A phenylalanine lay on a strand of the target, a bacterial ubiquitin-like domain-containing protein, in a patch of valine, leucine and isoleucine bordered by acidic side chains. An 84-residue helical minibinder was modelled against this surface.

Target sequence: MENDNGKEKADKDDNKIELEFVTTGGDLTDTFPENQPLHALKRQVMQRLGLDPSQADQFTVLRDGVELDESKKLSELGLTAGTVLFIERREVVKV

Starting binder: NAGLSPAERRKRLAIDAFRLYQALLEAEGDEEAMEEVFRQYRRNGVDVAEALAEGRRFYKSPERRARVAEYERAYRRFLEKEAQ

The predicted pose of the binder on its target:
């Protein structure tokens, strides 16, 4: 049983969540603010791992092989602590 | 590898599947480049057949699933060439 008491405090102060990002440039495990949009965290993680953050739009974020909506905050994505997210280069560039 | 918990082994396999897929996608259209990817991953201790099978489970979109199936076929052809 690893559930914390986050539901008892869910209305205010659940500010950070531990996530692992796996990318072509390496892996990063850290805690991240739940109130920031995923696209901003994608850029930050890419930069820390030596990928070019100006190319962030060419990468998508996957959870269990499904693309996440990067305009959402982490708190809106239903993630649990220790979730692994993959940053993947998009297969098709829109014209 | 053998010292990893079942959860750690599953996670490692998912990472290998992800990275192998990305490497093959980058080499797509160039058979020699794809074969070099297969050799590289195998030399690094990755069970390529198992990683591709994990990719088949991991990816959900029809496009990505179809591409994994193509990579599985390419790996079978690569092994057949090596057996000659």
């Amino acid at each position: 049983m690893e559930n914390d008491n986050g539901k008892e405090k869910a209305d205010k102060d659940d500010n950070k969540i531990e996530l692992e990002f796996v990318t072509t440039g390496g892996d990063l495990t850290d805690t991240f603010p739940e109130n920031q949009p995923l696209h901003a965290l994608k850029r930050q993680v890419m930069q820390r791992l030596g990928l070019d953050p100006s190319q962030a739009d060419q990468f998508t974020v996957l959870r269990d092989g499904v693309e996440l909506d990067e305009s959402k905050k982490l708190s809106e994505l239903g993630l649990t602590a220790g979730t692994v997210l993959f940053i993947e280069r998009r297969e098709v560039v829109k014209v | 590898n053998a010292g990893l918990s079942p959860a750690e082994r599953r996670k490692r396999l998912a990472i290998d599947a992800f990275r192998l897929y990305q490497a093959l996608l980058e080499a797509e259209g160039d058979e020699e480049a794809m074969e070099e990817v297969f050799r590289q991953y195998r030399r690094n201790g990755v069970d390529v057949a198992e990683a591709l099978a994990e990719g088949r489970r991991f990816y959900k979109s029809p496009e990505r699933r179809a591409r994994v199936a193509e990579y599985e076929r390419a790996y079978r052809r690569f092994l057949e060439k090596e057996a000659q």

All structures and binding outcomes here were computed, not measured.

At the start, the binder's first helix set Phe18 against target Val22, Thr23, Phe86, Ile87 and Glu88, with binder Ile15 and Gln22 on either side. Binder Phe58 reached target Phe86 from the third helix. Around them, binder Lys11, Arg19, Arg64 and Arg67 formed salt bridges with the acidic border.

The first mutant put methionine in place of Arg64 and lysine in place of Arg67, in the binder's fourth helix, and predicted binding weakened. Arg64 had paired with target Glu67 and Glu88, and Arg67 with target Glu91. No reliable pose emerged. Methionine has no charge and lysine a shorter reach, so poorer salt bridges were a plausible cause.

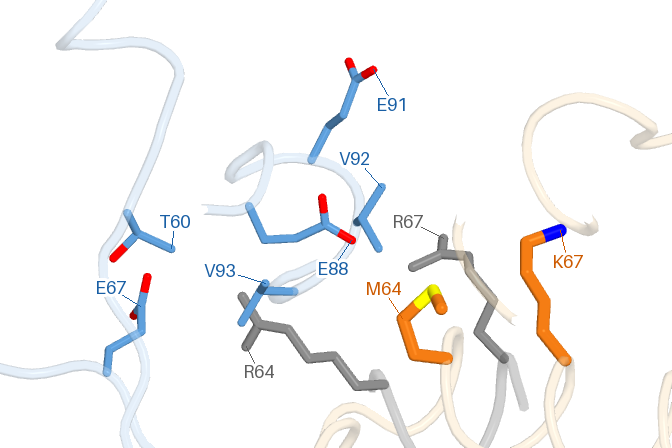
Methionine in place of Arg64 and lysine in place of Arg67, with old side chains gray, new ones orange, and target residues, including Glu67, Glu88 and Glu91, blue. Here and below, any dashes link polar atoms that lie close in one sampled model; only those that persist from model to model count as bonds in the text.

With glutamine in place of Phe18 and histidine in place of Phe58, the binder was predicted to bind worse. Both original rings had rested against target Phe86, and the mutant could not be placed with confidence. The more polar side chains probably suited this greasy patch less well.

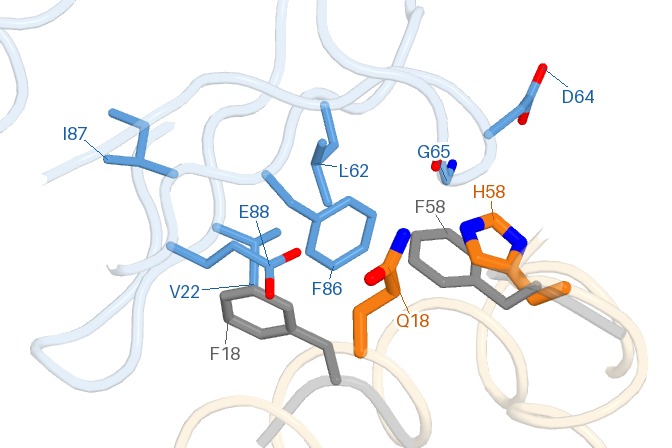
Glutamine in place of Phe18 and histidine in place of Phe58, near target Val22, Asp64, Gly65 and Phe86.

According to the prediction, arginine in place of Glu32 and valine in place of Ala51 made the binder better at holding the target. Neither position, in the second and third helices respectively, touched the target steadily before or after, and binder Gln22 stopped leaning on target Glu88. The contacts did not explain the gain. This mutant became the running best.

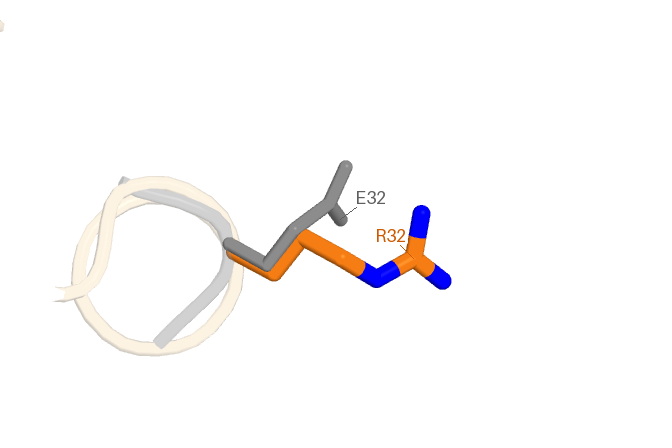
Arginine in place of Glu32, with the old binder overlaid on the new pose and no target residue nearby.

Under glutamine in place of Asn1 and phenylalanine in place of Val68, computed affinity moved sharply upward. Neither the chain's tip nor this fourth-helix position had a lasting target contact, suggesting an indirect effect. Binder Tyr21 gained packing against target Glu88, and binder Leu25 against target Glu91, while binder Gln22 traded a hydrogen bond to target Glu88 for one to the backbone of target Arg89. Some of these contacts had also appeared at the start, making them an uncertain explanation. Both replacements were carried forward.

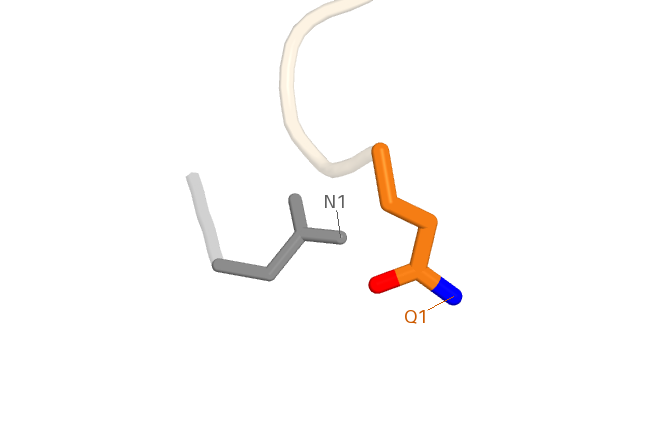
Glutamine in place of Asn1, with the old binder overlaid on the new pose and no target residue in range.

When serine in place of Ala14 and leucine in place of Phe18 were introduced into the first helix, predicted binding weakened greatly. Ala14 had only grazed target Phe86, whereas Phe18 had spanned the middle of the site. No dependable pose remained. Leucine is hydrophobic but may not cover the strands as a flat ring does.

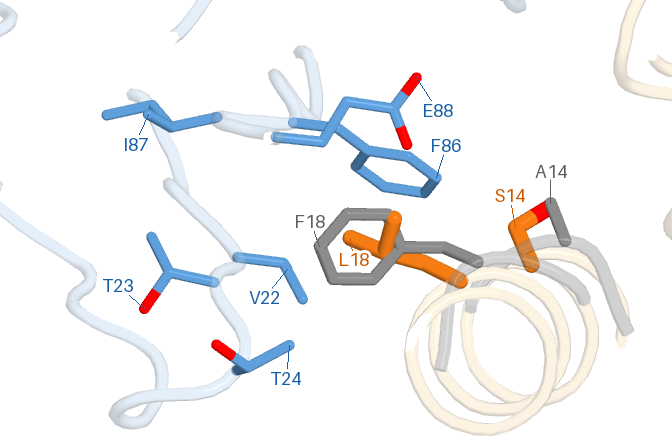
Leucine in place of Phe18 and serine in place of Ala14, near target Val22, Phe86 and Ile87.

Given leucine in place of Ile15 and leucine in place of Phe58, the binder was expected to bind far worse. Ile15 had lain against target Val22 and Phe86, and Phe58 against target Asp64, Gly65 and Phe86. The mutant's placement was uncertain. Since both replacements stayed hydrophobic, shape probably mattered too.

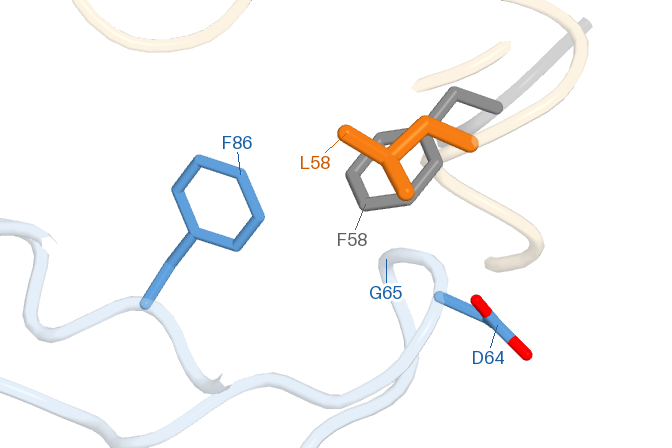
Leucine in place of Phe58, beside target Asp64, Gly65 and Phe86.

Glutamate in place of Arg19 and proline in place of Glu63 made the modelled binder much worse at holding the target. The salt bridge from Arg19 to target Asp27 vanished, and the glutamate, which would tend to repel aspartate, found no steady partner. In the fourth helix, the proline made a new contact with target Glu91, to which binder Tyr21 now hydrogen-bonded. However, binder Phe18 left target Ile87, Tyr21 left target Glu88, and binder Gln22 lost its bond to the target backbone. New contacts alone did not signal a better design.

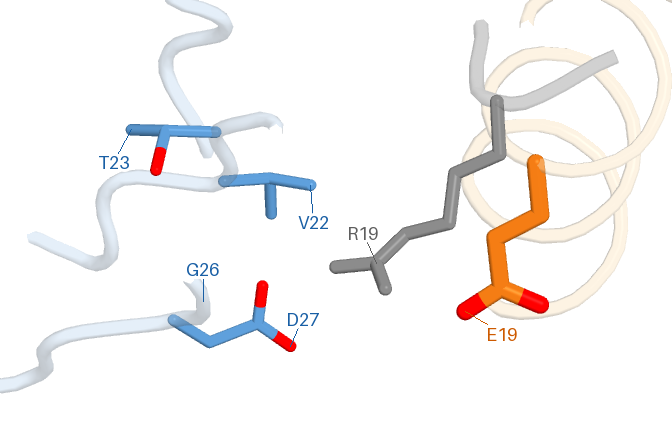
Glutamate in place of Arg19, near target Val22, Thr23, Gly26 and Asp27.

With phenylalanine in place of Tyr41 and arginine in place of Ala74, predicted affinity rose. These positions, in the second and fourth helices, had no steady target contact in either form. Extra positive charge might suit an acidic target, but the contacts offered no explanation. Both replacements joined the running best.

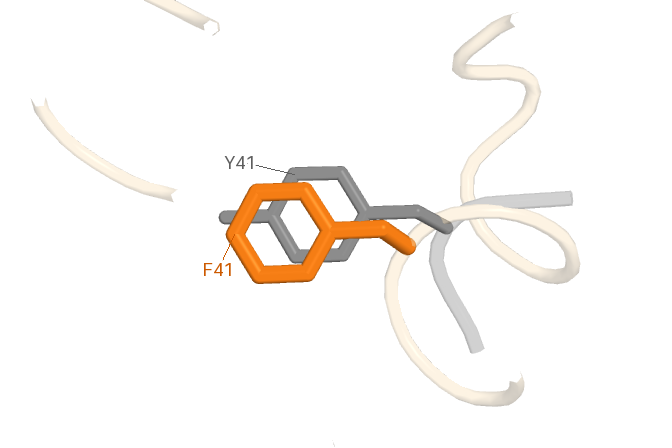
Phenylalanine in place of Tyr41, with no target residue close enough to show.

Once arginine in place of Gln22 and glutamate in place of Tyr59 were introduced, computed binding weakened greatly. Gln22 had nestled among target Thr24, Glu88 and Arg89, bonding to the backbone of Arg89. Tyr59, in a loop, had touched target Leu62 and hydrogen-bonded to target Glu88. No trustworthy pose emerged, but glutamate would presumably have brought like charges together there.

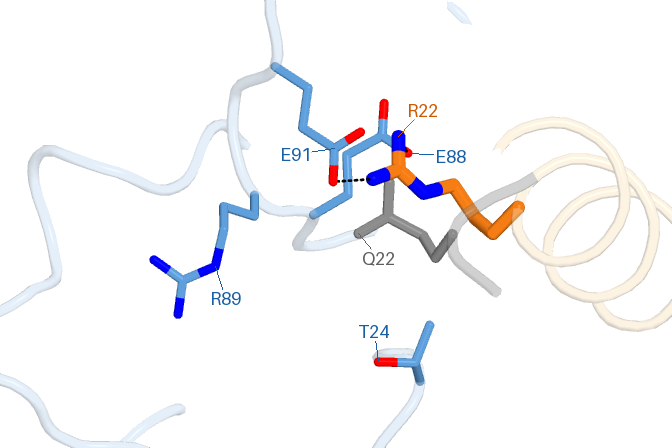
Arginine in place of Gln22, near target Thr24, Glu88, Arg89 and Glu91.

With tyrosine in place of Phe18 and aspartate in place of Gln22, the binder was predicted to bind far worse. Both original residues had touched target Glu88, and the mutant found no convincing position. The added hydroxyl may have fitted poorly, or the short, acidic aspartate may have been repelled.

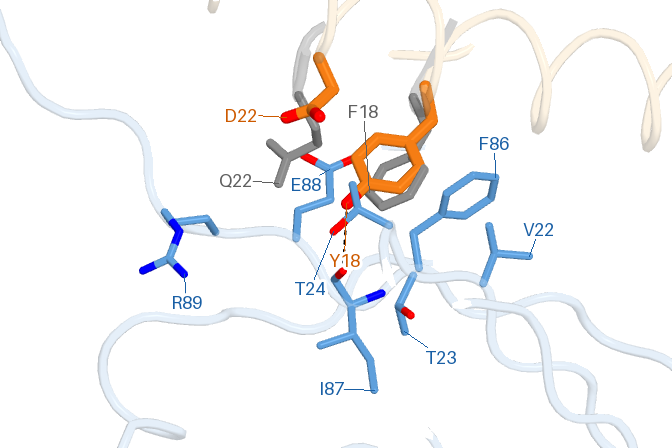
Tyrosine in place of Phe18 and aspartate in place of Gln22, near target Thr24, Phe86, Glu88 and Arg89.

According to the prediction, asparagine in place of Gln1 and alanine in place of Val51 made the binder much worse at holding the target. Both restored starting residues, so at least one of Gln1 and Val51 apparently mattered. Neither position contacted the target steadily, and a regained hydrogen bond from binder Tyr21 to target Glu91 did not account for the loss.

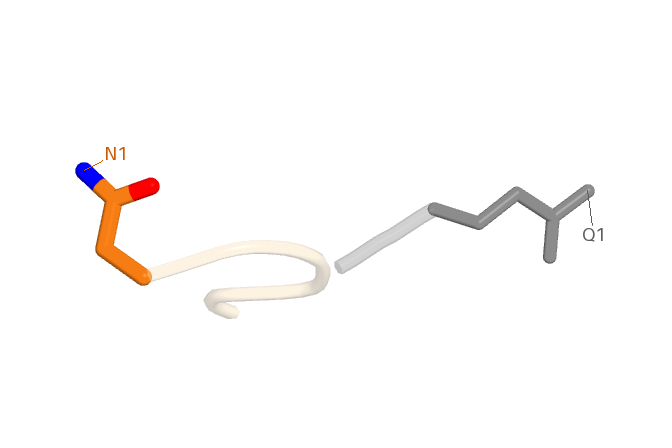
Asparagine in place of Gln1, with the old binder overlaid on the new pose and no target residue nearby.

Under phenylalanine in place of Gln22 and aspartate in place of Arg64, modelled affinity fell steeply. The pose was uncertain, but chemistry suggested two reasons. A phenyl ring cannot make glutamine's hydrogen bond to target Arg89, and aspartate would oppose target Glu67 and Glu88, which arginine had attracted.

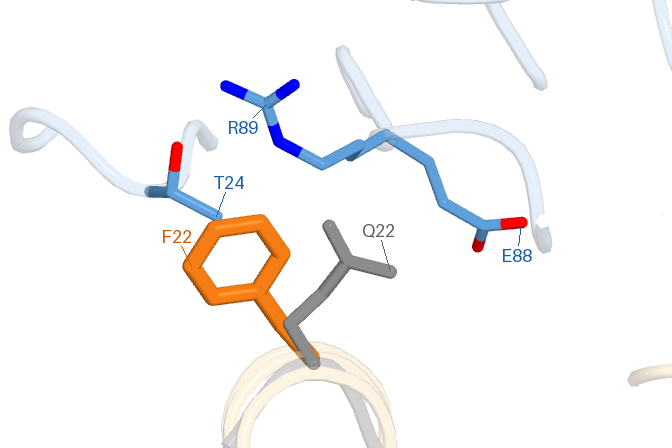
Phenylalanine in place of Gln22, overlaid on the earlier pose beside target Thr24, Glu88 and Arg89.

When tyrosine in place of Phe58 and histidine in place of Tyr59 were introduced, predicted binding became far weaker. The new tyrosine kept the old packing and added hydrogen bonds to the backbones of target Asp64 and Gly65. The histidine, however, lost target Glu88 and merely brushed target Leu62 and Gly65. Binder Lys11 and Ile15 gained contacts with target Gly82 and Val84 respectively, but binder Tyr21 and Gln22 came away from Glu88, and Gln22 lost its backbone bond. The losses around Glu88 may have outweighed the gains.

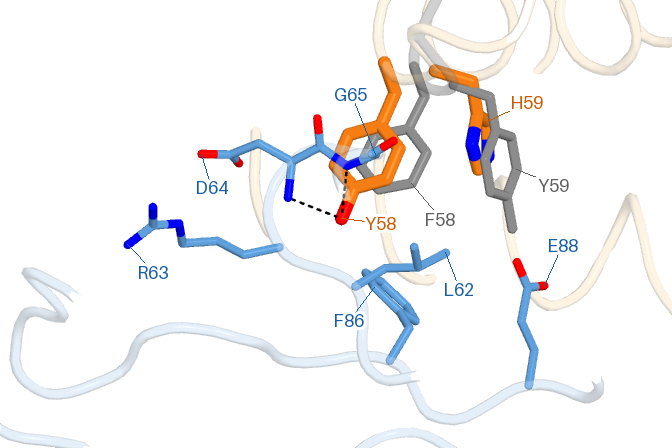
Tyrosine in place of Phe58 and histidine in place of Tyr59, near target Leu62, Asp64, Gly65, Phe86 and Glu88.

Given methionine in place of both Leu25 and Phe58, the binder was expected to bind much worse. Met25, in the first helix, only skimmed target Glu91, where leucine had packed. Met58 kept target Phe86 but lost target Asp64 and Gly65. Binder Arg64 gained a salt bridge to Glu91, while binder Tyr21 and Gln22 suffered the same losses as in the preceding mutant. The flexible side chains perhaps seated the binder less snugly.

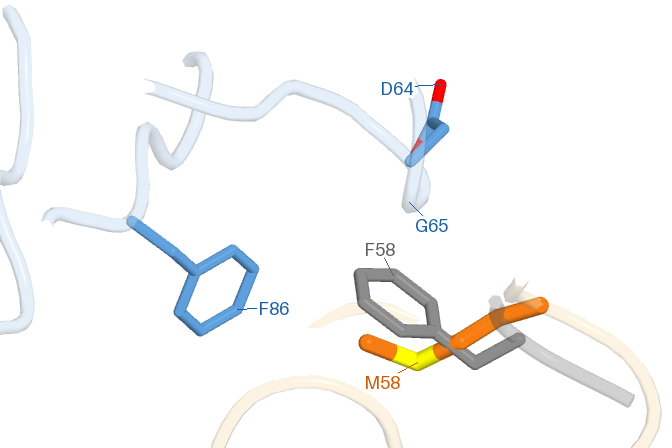
Methionine in place of Phe58, beside target Asp64, Gly65 and Phe86.

Arginine in place of Ala14 and leucine in place of Gln22 left the modelled binder far worse at holding the target. No clear pose was found. Arginine may have crowded target Phe86, which alanine had scarcely reached, and leucine's side chain could not hydrogen-bond to target Arg89.

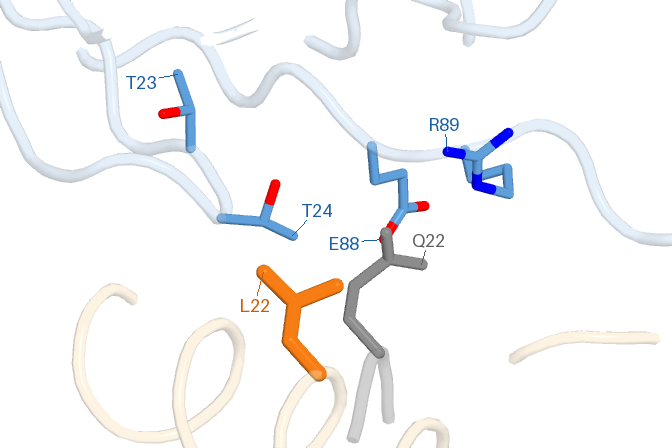
Leucine in place of Gln22, near target Thr23, Thr24, Glu88 and Arg89.

Under serine in place of Arg19 and lysine in place of Gln22, computed affinity dropped sharply. The complex could not be modelled reliably. Serine cannot form a salt bridge with target Asp27, and lysine probably could not mimic glutamine's amide at the target backbone.

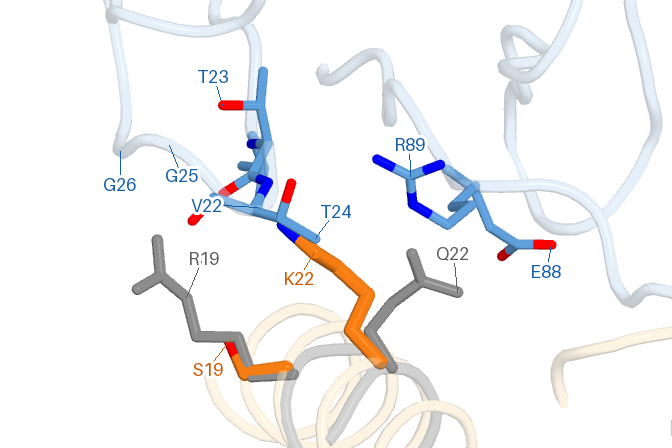
Lysine in place of Gln22 and serine in place of Arg19, overlaid on the earlier pose near target Thr23, Thr24, Glu88 and Arg89.

When tryptophan in place of Ile15 and histidine in place of Phe58 were introduced, predicted binding weakened greatly. Both original residues had pressed against target Phe86, and the mutant had no well-defined pose. Tryptophan may have been too bulky beside target Val22, or histidine a poor stand-in for the phenyl ring.

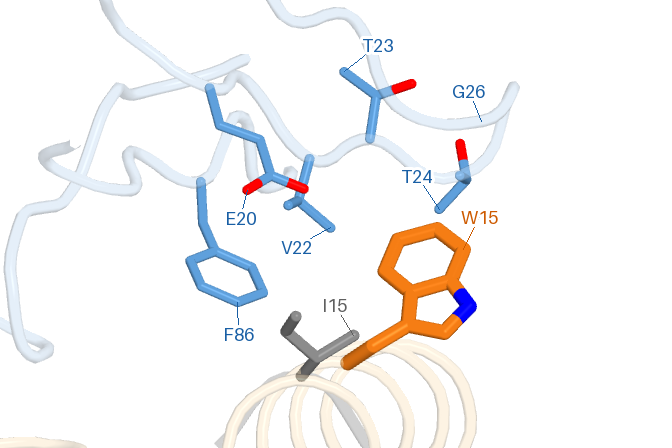
Tryptophan in place of Ile15, near target Glu20, Val22 and Phe86.

The best design overall carried Gln1, Arg32, Phe41, Val51, Phe68 and Arg74, and was predicted to bind far better than the start, through a confidently modelled interface.

Final binder: QAGLSPAERRKRLAIDAFRLYQALLEAEGDERAMEEVFRQFRRNGVDVAEVLAEGRRFYKSPERRARFAEYERRYRRFLEKEAQ

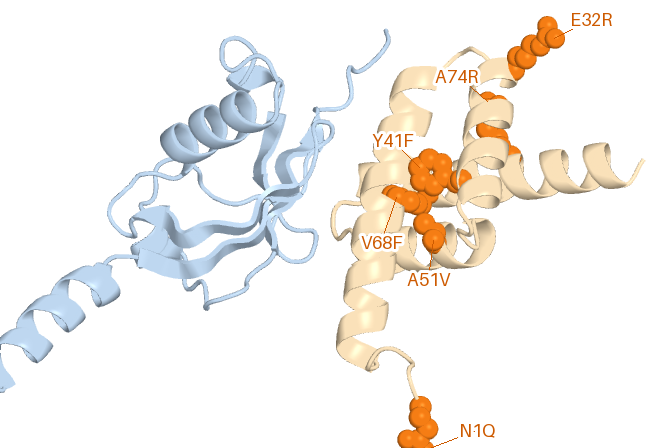
The final complex, with the target pale blue, the binder pale orange, and side chains that differ from the start as orange spheres.

The predictions favored keeping the binding face and changing residues away from it, although the contacts left those gains largely unexplained. Because replacements came in pairs, each position's needs remained an inference.

At the center, the favored binder had phenyl rings at positions 18 and 58 and a branched isoleucine at 15, all against target Phe86. Beside them it had a neutral amide at 22 for the backbone of target Arg89, a tyrosine at 59 for target Leu62 and Glu88, and further packing from its Tyr21 and Leu25. Positive side chains at binder positions 11, 19, 64 and 67 met the acidic border. The predictions disfavored mutants that reshaped the hydrophobic center or made it more polar, replaced binder Gln22 or Tyr59, or removed or reversed the charges facing target Asp27, Glu67 and Glu88.